The starting design is a 94-residue helical minibinder that sets its second and third helices against strands and loops of a MarR family transcriptional regulator from Corynebacterium durum.

Target: MEKKWAEVSVFASLIDARLGKWLTTHHGVGLTEYWALMYLAESPTRELRVNDLAAKIGLNQSSVTRLLGRLEAKGLSLRDTCPHDGRGVFAVITDKGQQLLDSASEAFGAEVERLLGGVSESGPGECPGLDGAHIREAFMQVGKKIV

Starting binder: LFEKFEKLDTRTRRYFRRYLYRYVLEYLEEYAEKKGINREELEEFERQVKEIFNKFYKKGKTKKLIKDIKKLLKKFGVDDEEFEKLFKEVLKEL

Computed backbone of the complex, before any changes:
């Protein structure tokens, strides 16, 4: 199981690196910044407590704080509190952040599918050194352990 | 009761929507427990609450949001008097 997990983890990291480069080139944001916007927009109130956002992304407090600083510098999110709410700080997507997400989401989804399709064909072009059949087997074995 | 909310600034309207959403969901959980409403039915109503908020984020007015939530809760079995109590609790947060 150790090797199978390592194969899944490395594959995901390679895909994430390609998606992050794509997002930076086309929209000026990193992958984790994009995911933060996605989770904020998914919220019915377009906001999440900073701790809840951190948990959804899989970041610690210092990392999510730095992430939010970058988003705020780009005008894509803000942080907010209410004087009568002692439950901490909220991250809120701005209209500019929502517009970026709306403009990017279809092409981002297509890029994900394109990258995965290249692996499935066992071609070396988009994901060198990855065998589609081998990575599918690794995912299946890992998935069998999730109950 | 509802007209004064269209005069609120953008930040205060955001707080209102935050508290309304939280209080409606909490109220639905409490009400379902008291009335023996099954989990599947409760989850469907909670989904509809989320949809109303999502629709309203794009182009809605606060008065319309309040009316749509009230209408949904009435279908759930929450009468006007109970809704007014919930609404008053939301107002205390502002």
């Amino acid at each position: 199981m150790e090797k199978k997990w390592a194969e899944v983890s490395v594959f995901a990291s390679l895909i994430d690196a390609r998606l992050g480069k794509w997002l930076t080139t086309h929209h000026g944001v990193g992958l984790t910044e994009y995911w933060a916007l996605m989770y904020l927009a998914e919220s019915p109130t377009r906001e999440l407590r900073v701790n809840d956002l951190a948990a959804k992304i899989g970041l610690n407090q210092s990392s999510v704080t730095r992430l939010l600083g970058r988003l705020e510098a780009k005008g894509l999110s803000l942080r907010d509190t209410c004087p009568h709410d002692g439950r901490g700080v909220f991250a809120v997507i701005t209209d500019k952040g929502q517009q970026l997400l709306d403009s990017a989401s279809e092409a981002f989804g297509a890029e994900v599918e394109r990258l995965l399709g290249g692996v499935s064909e066992s071609g070396p072009g988009e994901c060198p050194g990855l065998d589609g059949a081998h990575i599918r087997e690794a995912f299946m074995q890992v998935g069998k352990k999730i109950v | 009761l509802f007209e004064k909310f269209e005069k609120l600034d953008t930040r205060t309207r955001r707080y209102f929507r935050r508290y309304l959403y939280r209080y409606v969901l909490e109220y639905l959980e409490e009400y379902a427990e008291k009335k023996g409403i099954n989990r599947e039915e409760l989850e469907e109503f909670e989904r509809q609450v989320k949809e109303i908020f999502n629709k309203f984020y794009k182009k809605g007015k606060t008065k319309k949001l309040i009316k749509d939530i009230k209408k949904l809760l009435k279908k759930f079995g929450v009468d006007d008097e109970e809704f007014e109590k919930l609404f008053k609790e939301v107002l205390k947060e502002l």

From binder helix 2, R11, R14 and Y15 converge on target D80, while R18 pairs with target E47. Binder Y21, K50 and F53 surround the target's P44–T45 loop, and binder Y57 rests on target R46 and Q98. Every structure here, and every gain or loss in binding, is computed rather than measured.

## Mutant 1

Problem: What does R22L+Y57Q+E93D do to the starting design?

Solution: It is predicted to weaken binding. Leucine removes a positive charge near target R49, but glutamine gives up the ring lying on target R46 and Q98. No reliable pose emerges, so the cause stays open.

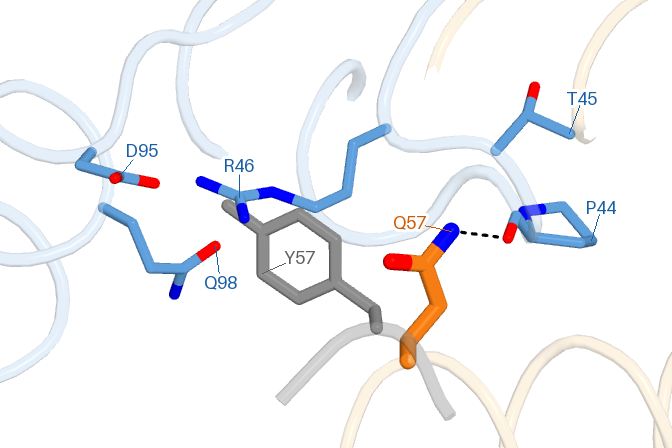
Y57Q near target R46 and Q98, with the old side chain gray, the new one orange and target residues blue. In every panel, a dashed line is a polar contact in that particular model; the discussion ignores those that don't recur across predictions.

## Mutant 2

Problem: How does R18V, in helix 2, fare alone?

Solution: Predicted binding weakens sharply. Arginine forms a salt bridge with target E47 and lies against target F90. The mutant cannot be placed confidently, but short, neutral valine presumably lacks the reach and charge for that job.

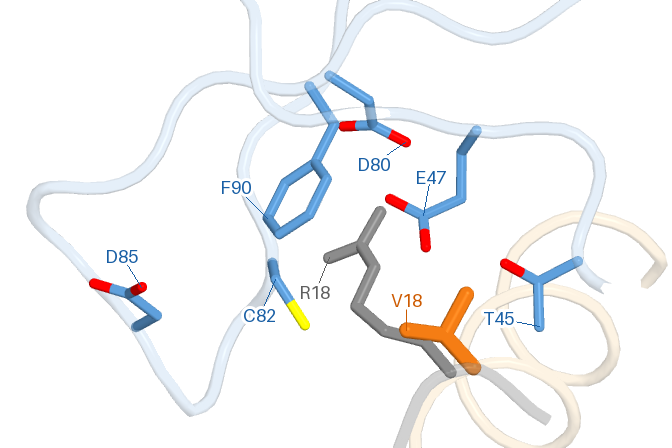
R18V beside target E47, D80 and F90.

## Mutant 3

Problem: What follows from R14A+E26T+F53H?

Solution: Binding is predicted to weaken greatly, and the pose is uncertain. Binder R14 meets target D80 and V92, F53 covers target P44 and T45, and E26 has no lasting partner. Lost packing at binder positions 14 and 53 is a plausible cost.

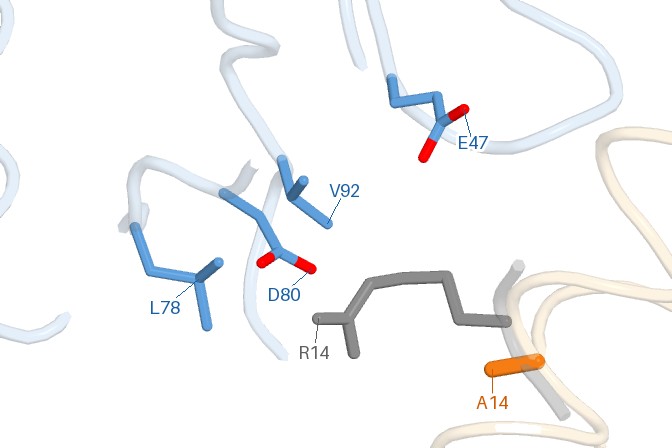
R14A, overlaid on the earlier pose, with target L78, D80 and V92.

## Mutant 4

Problem: Does Y21L+Y57W help or hurt?

Solution: The pair is predicted to weaken binding. The original tyrosines lie along the target's P44–R46 stretch. A smaller leucine and bulkier tryptophan may fit it poorly, though there is no dependable pose to check.

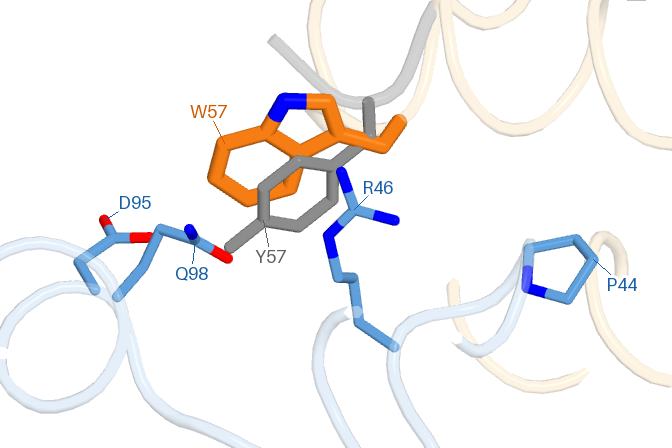
Y57W near target R46 and Q98.

## Mutant 5

Problem: What happens with R17P+F53M+Y57F?

Solution: Modelled binding weakens, without a settled pose. Binder R17 only grazes target T45, but proline could distort helix 2. The other changes alter residues lying on the target's P44–R46 loop, so any could contribute.

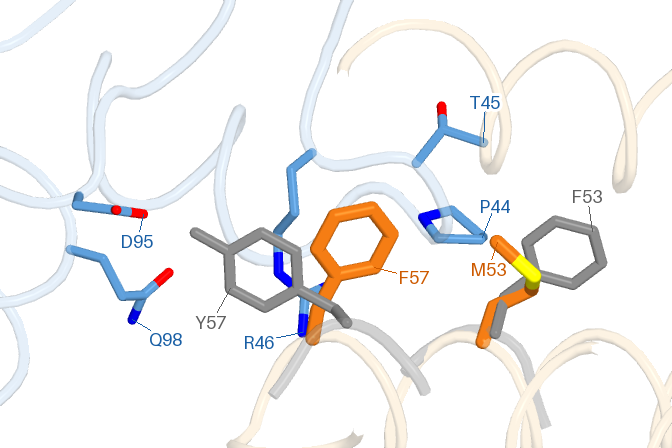
Y57F and F53M around target P44, T45 and R46.

## Mutant 6

Problem: How does R14I+N54R compare with the start?

Solution: It is predicted to weaken binding, leaving the start as the incumbent. The changes replace side chains that form a salt bridge with target D80 and a hydrogen bond with target R46. The pose is too uncertain to show new contacts.

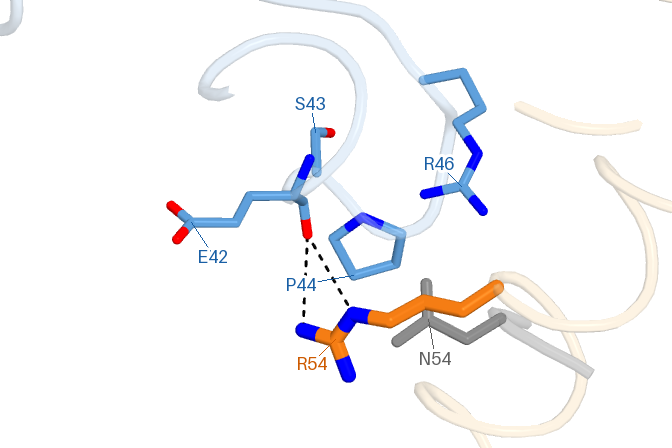
N54R near target E42, P44 and R46.

## Mutant 7

Problem: What does N54R+E93M do?

Solution: It is predicted to strengthen binding and becomes the incumbent. In helix 3, position 54 trades its hydrogen bond with target R46 for one to the target's E42 backbone, and also touches target P44. In helix 5, M93 lies against target H84 with a backbone hydrogen bond, where glutamate hardly reached. Binder R22 also leaves the like charge of target R49. Since N54R appears in mutant 6 too, its company evidently matters.

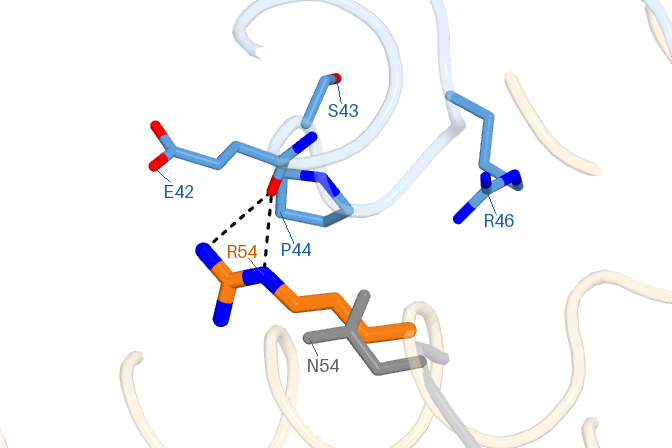
N54R with target E42, S43, P44 and R46.

## Mutant 8

Problem: How does the incumbent respond to R11Y+F53E+R54Q?

Solution: Predicted binding becomes far weaker, with no trustworthy pose. Tyrosine cannot keep the salt bridge to target D80, glutamate puts charge where a ring covered target P44, and glutamine may fall short of the target's E42 backbone.

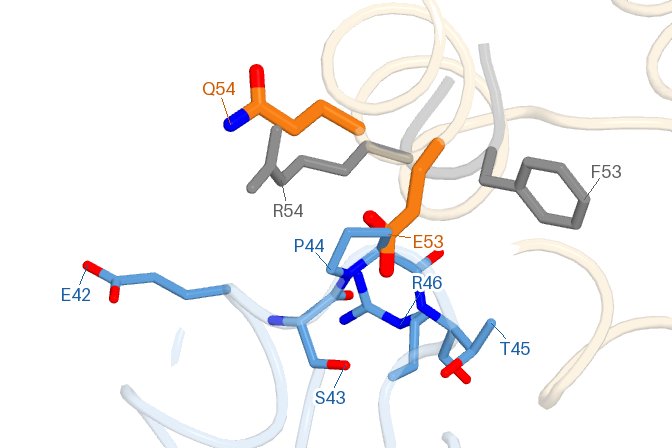
R54Q and F53E, overlaid on the earlier pose, near target E42 and P44.

## Mutant 9

Problem: What is the effect of R14I+Y15H+E44R?

Solution: Binding is predicted to strengthen, and all three changes carry forward. Binder I14 gives up the salt bridge to target D80 but touches target L78 as well as V92, a nonpolar patch that plausibly suits isoleucine. Binder H15 keeps the hydrogen bond to target D80 while releasing target T81 and P83. Binder R44 makes no steady contact, and R22 again approaches target R49.

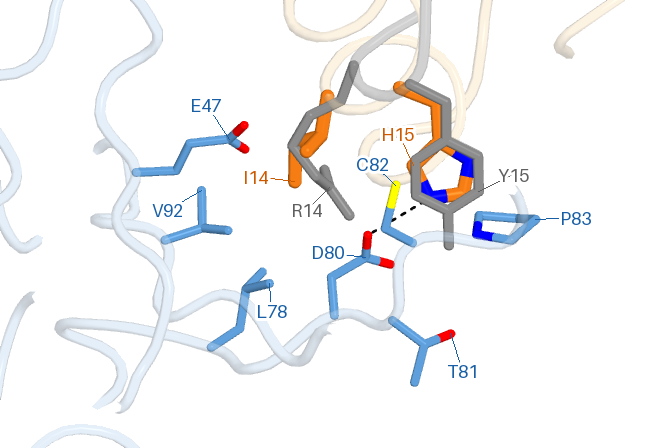
Y15H and R14I against target L78, D80 and V92.

## Mutant 10

Problem: Where does R17Y+K50M lead?

Solution: It is predicted to weaken binding greatly. In the incumbent, R17 hydrogen-bonds to the target's T45 backbone and K50 leans on target P44. Tyrosine may be unable to reproduce that bond, but the mutant's placement is unresolved.

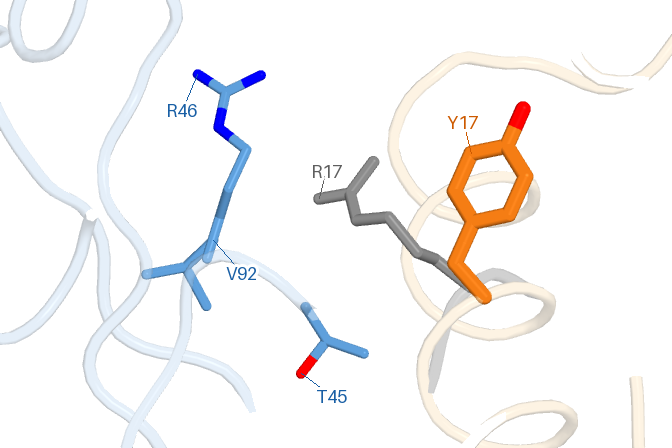
R17Y near target T45, R46 and V92.

## Mutant 11

Problem: What does D68E, in helix 4, do alone?

Solution: Predicted binding strengthens, and E68 joins the incumbent. Neither side chain steadily touches the target. Binder R17 gains a hydrogen bond to the target's P44 backbone, but the contacts do not explain how this remote change acts.

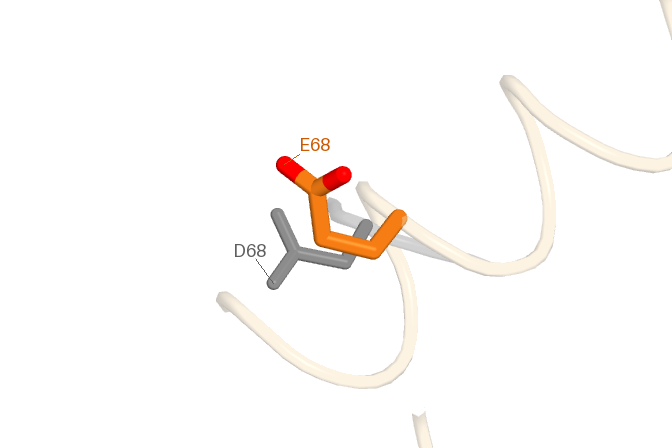
D68E, with no target residue close enough to draw.

## Mutant 12

Problem: How does R11K+Y57F+K59Y fare?

Solution: Binding is predicted to weaken sharply. Binder K11 loses arginine's salt bridge to target D80 and hydrogen bond to the target's R79 backbone. Binder F57 leaves target Q98 for T45 and a backbone hydrogen bond with R46, while binder Y59 just brushes target D95. Binder Y19 gains a bond to the target's H84 backbone, but R17 loses its bond to target P44.

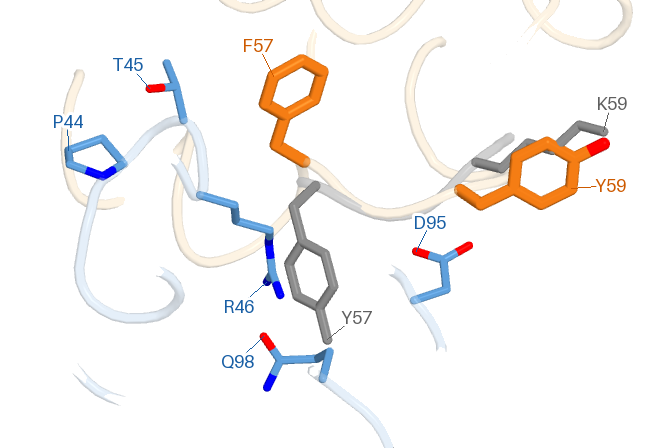
Y57F and K59Y near target T45, R46, D95 and Q98.

## Mutant 13

Problem: What comes of Y21W+K50I?

Solution: Modelled binding weakens greatly. Both new residues keep their predecessors' partners on the target's P44–T45 loop, although binder R54 stops resting on target P44. Crowding is possible, but the contacts hardly explain so large an effect.

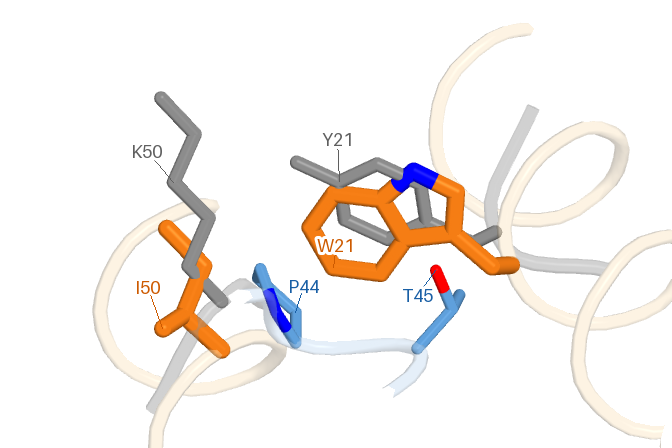
Y21W and K50I beside target P44 and T45.

## Mutant 14

Problem: Does Y21M+R22W+K50F help or hurt?

Solution: It is predicted to weaken binding by a wide margin. Binder W22 exchanges a like-charge approach to target R49 for contact with target R87 and F90, and M21 and F50 still touch target P44. However, binder I14 loses target L78 and binder Y57 loses target Q98, suggesting that local gains disturb the wider fit.

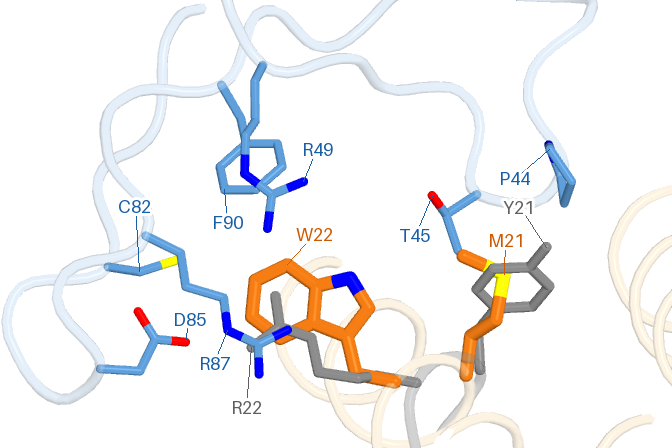
Y21M and R22W with target P44, T45, R49, R87 and F90.

## Mutant 15

Problem: What happens with R17H+Y57F?

Solution: Much weaker binding is predicted. Binder H17 loses the hydrogen bond to the target's P44 backbone, perhaps for lack of reach, and F57 touches target T45 and R46 but not Q98. New links from binder R13 to target D95 and binder R54 to target R46 apparently do not compensate.

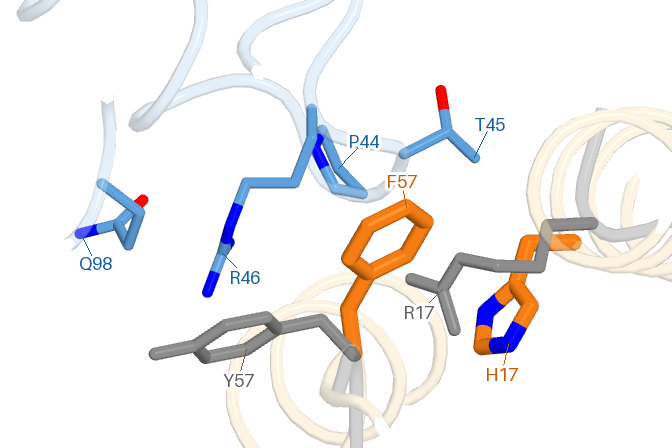
Y57F and R17H around target P44, T45, R46 and Q98.

## Mutant 16

Problem: What does R11K+F53M+Y57F do?

Solution: This combination is predicted to weaken binding. Binder K11 scarcely reaches target D80, while M53 stays on target P44. Binder F57 keeps target R46 but swaps Q98 for the target's I93–D95 stretch. Each confidently placed F57 misses target Q98, suggesting that tyrosine's hydroxyl helps position the ring.

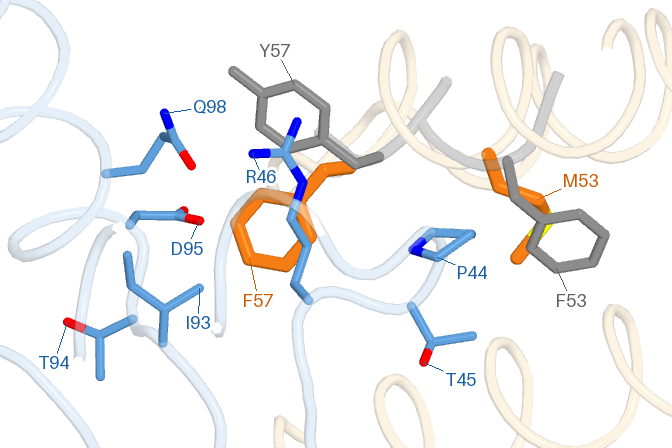
Y57F and F53M near target P44, R46, I93, T94 and D95.

## Mutant 17

Problem: How does F2Y+R11K+Y31H compare with the incumbent?

Solution: It is predicted to strengthen binding, and all three changes stay. Binder positions 2 and 31 have no steady target contact before or after, and K11 again gives up arginine's bonds to target R79 and D80. The contacts do not explain the gain, but it cautions against blaming R11K alone for mutants 12 and 16.

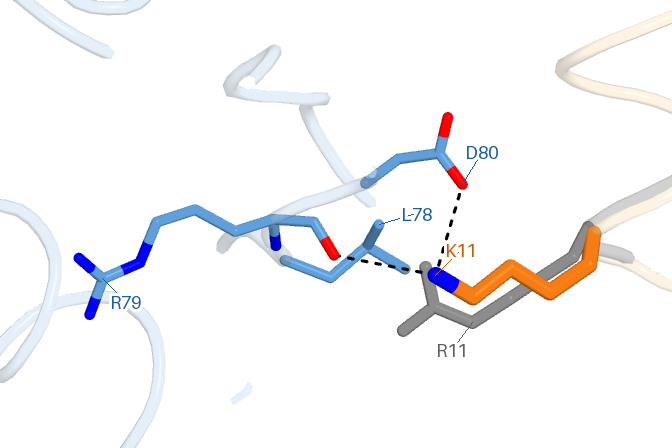
R11K beside target L78, R79 and D80.

## What the predictions favor

Mutant 17 is the best design overall, with far stronger predicted binding than the start and a confidently modelled interface. It carries F2Y+R11K+R14I+Y15H+Y31H+E44R+N54R+D68E+E93M.

Final binder: LYEKFEKLDTKTRIHFRRYLYRYVLEYLEEHAEKKGINREELERFERQVKEIFRKFYKKGKTKKLIKEIKKLLKKFGVDDEEFEKLFKEVLKML

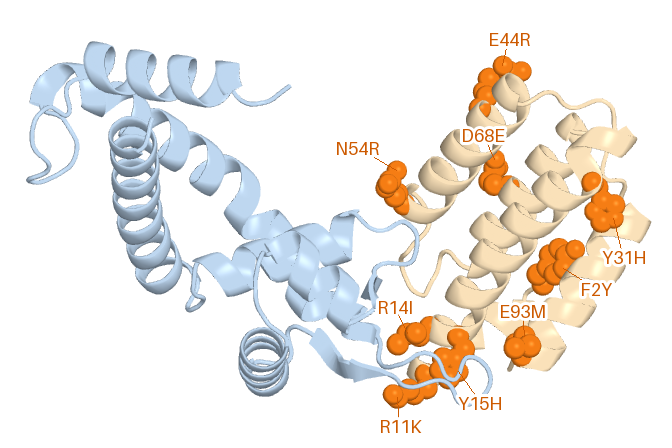
The final complex, target pale blue and binder pale orange, with side chains that differ from the start as orange spheres.

Along the target's strands, the predictions favor a long, positive side chain at binder position 18: arginine there finally bridges target E47 and D80, and valine alone is very costly. Nearby, they favor a combination of nonpolar I14 on target L78 and V92 and hydrogen-bonding H15 at target D80. Binder Y19 and M93 add packing on target C82 and H84, while a salt bridge from position 11 appears dispensable.

Around the target's P44–R46 loop, they favor aromatic Y21, F53 and Y57 on the binder, the long chain of K50, and arginines at 17 and 54 that reach the target backbone. Avoid shortening binder R18, and be wary of replacing R17, Y21, K50, F53 or Y57, even conservatively. Every mutant altering those five is predicted to weaken binding, although none is tested alone.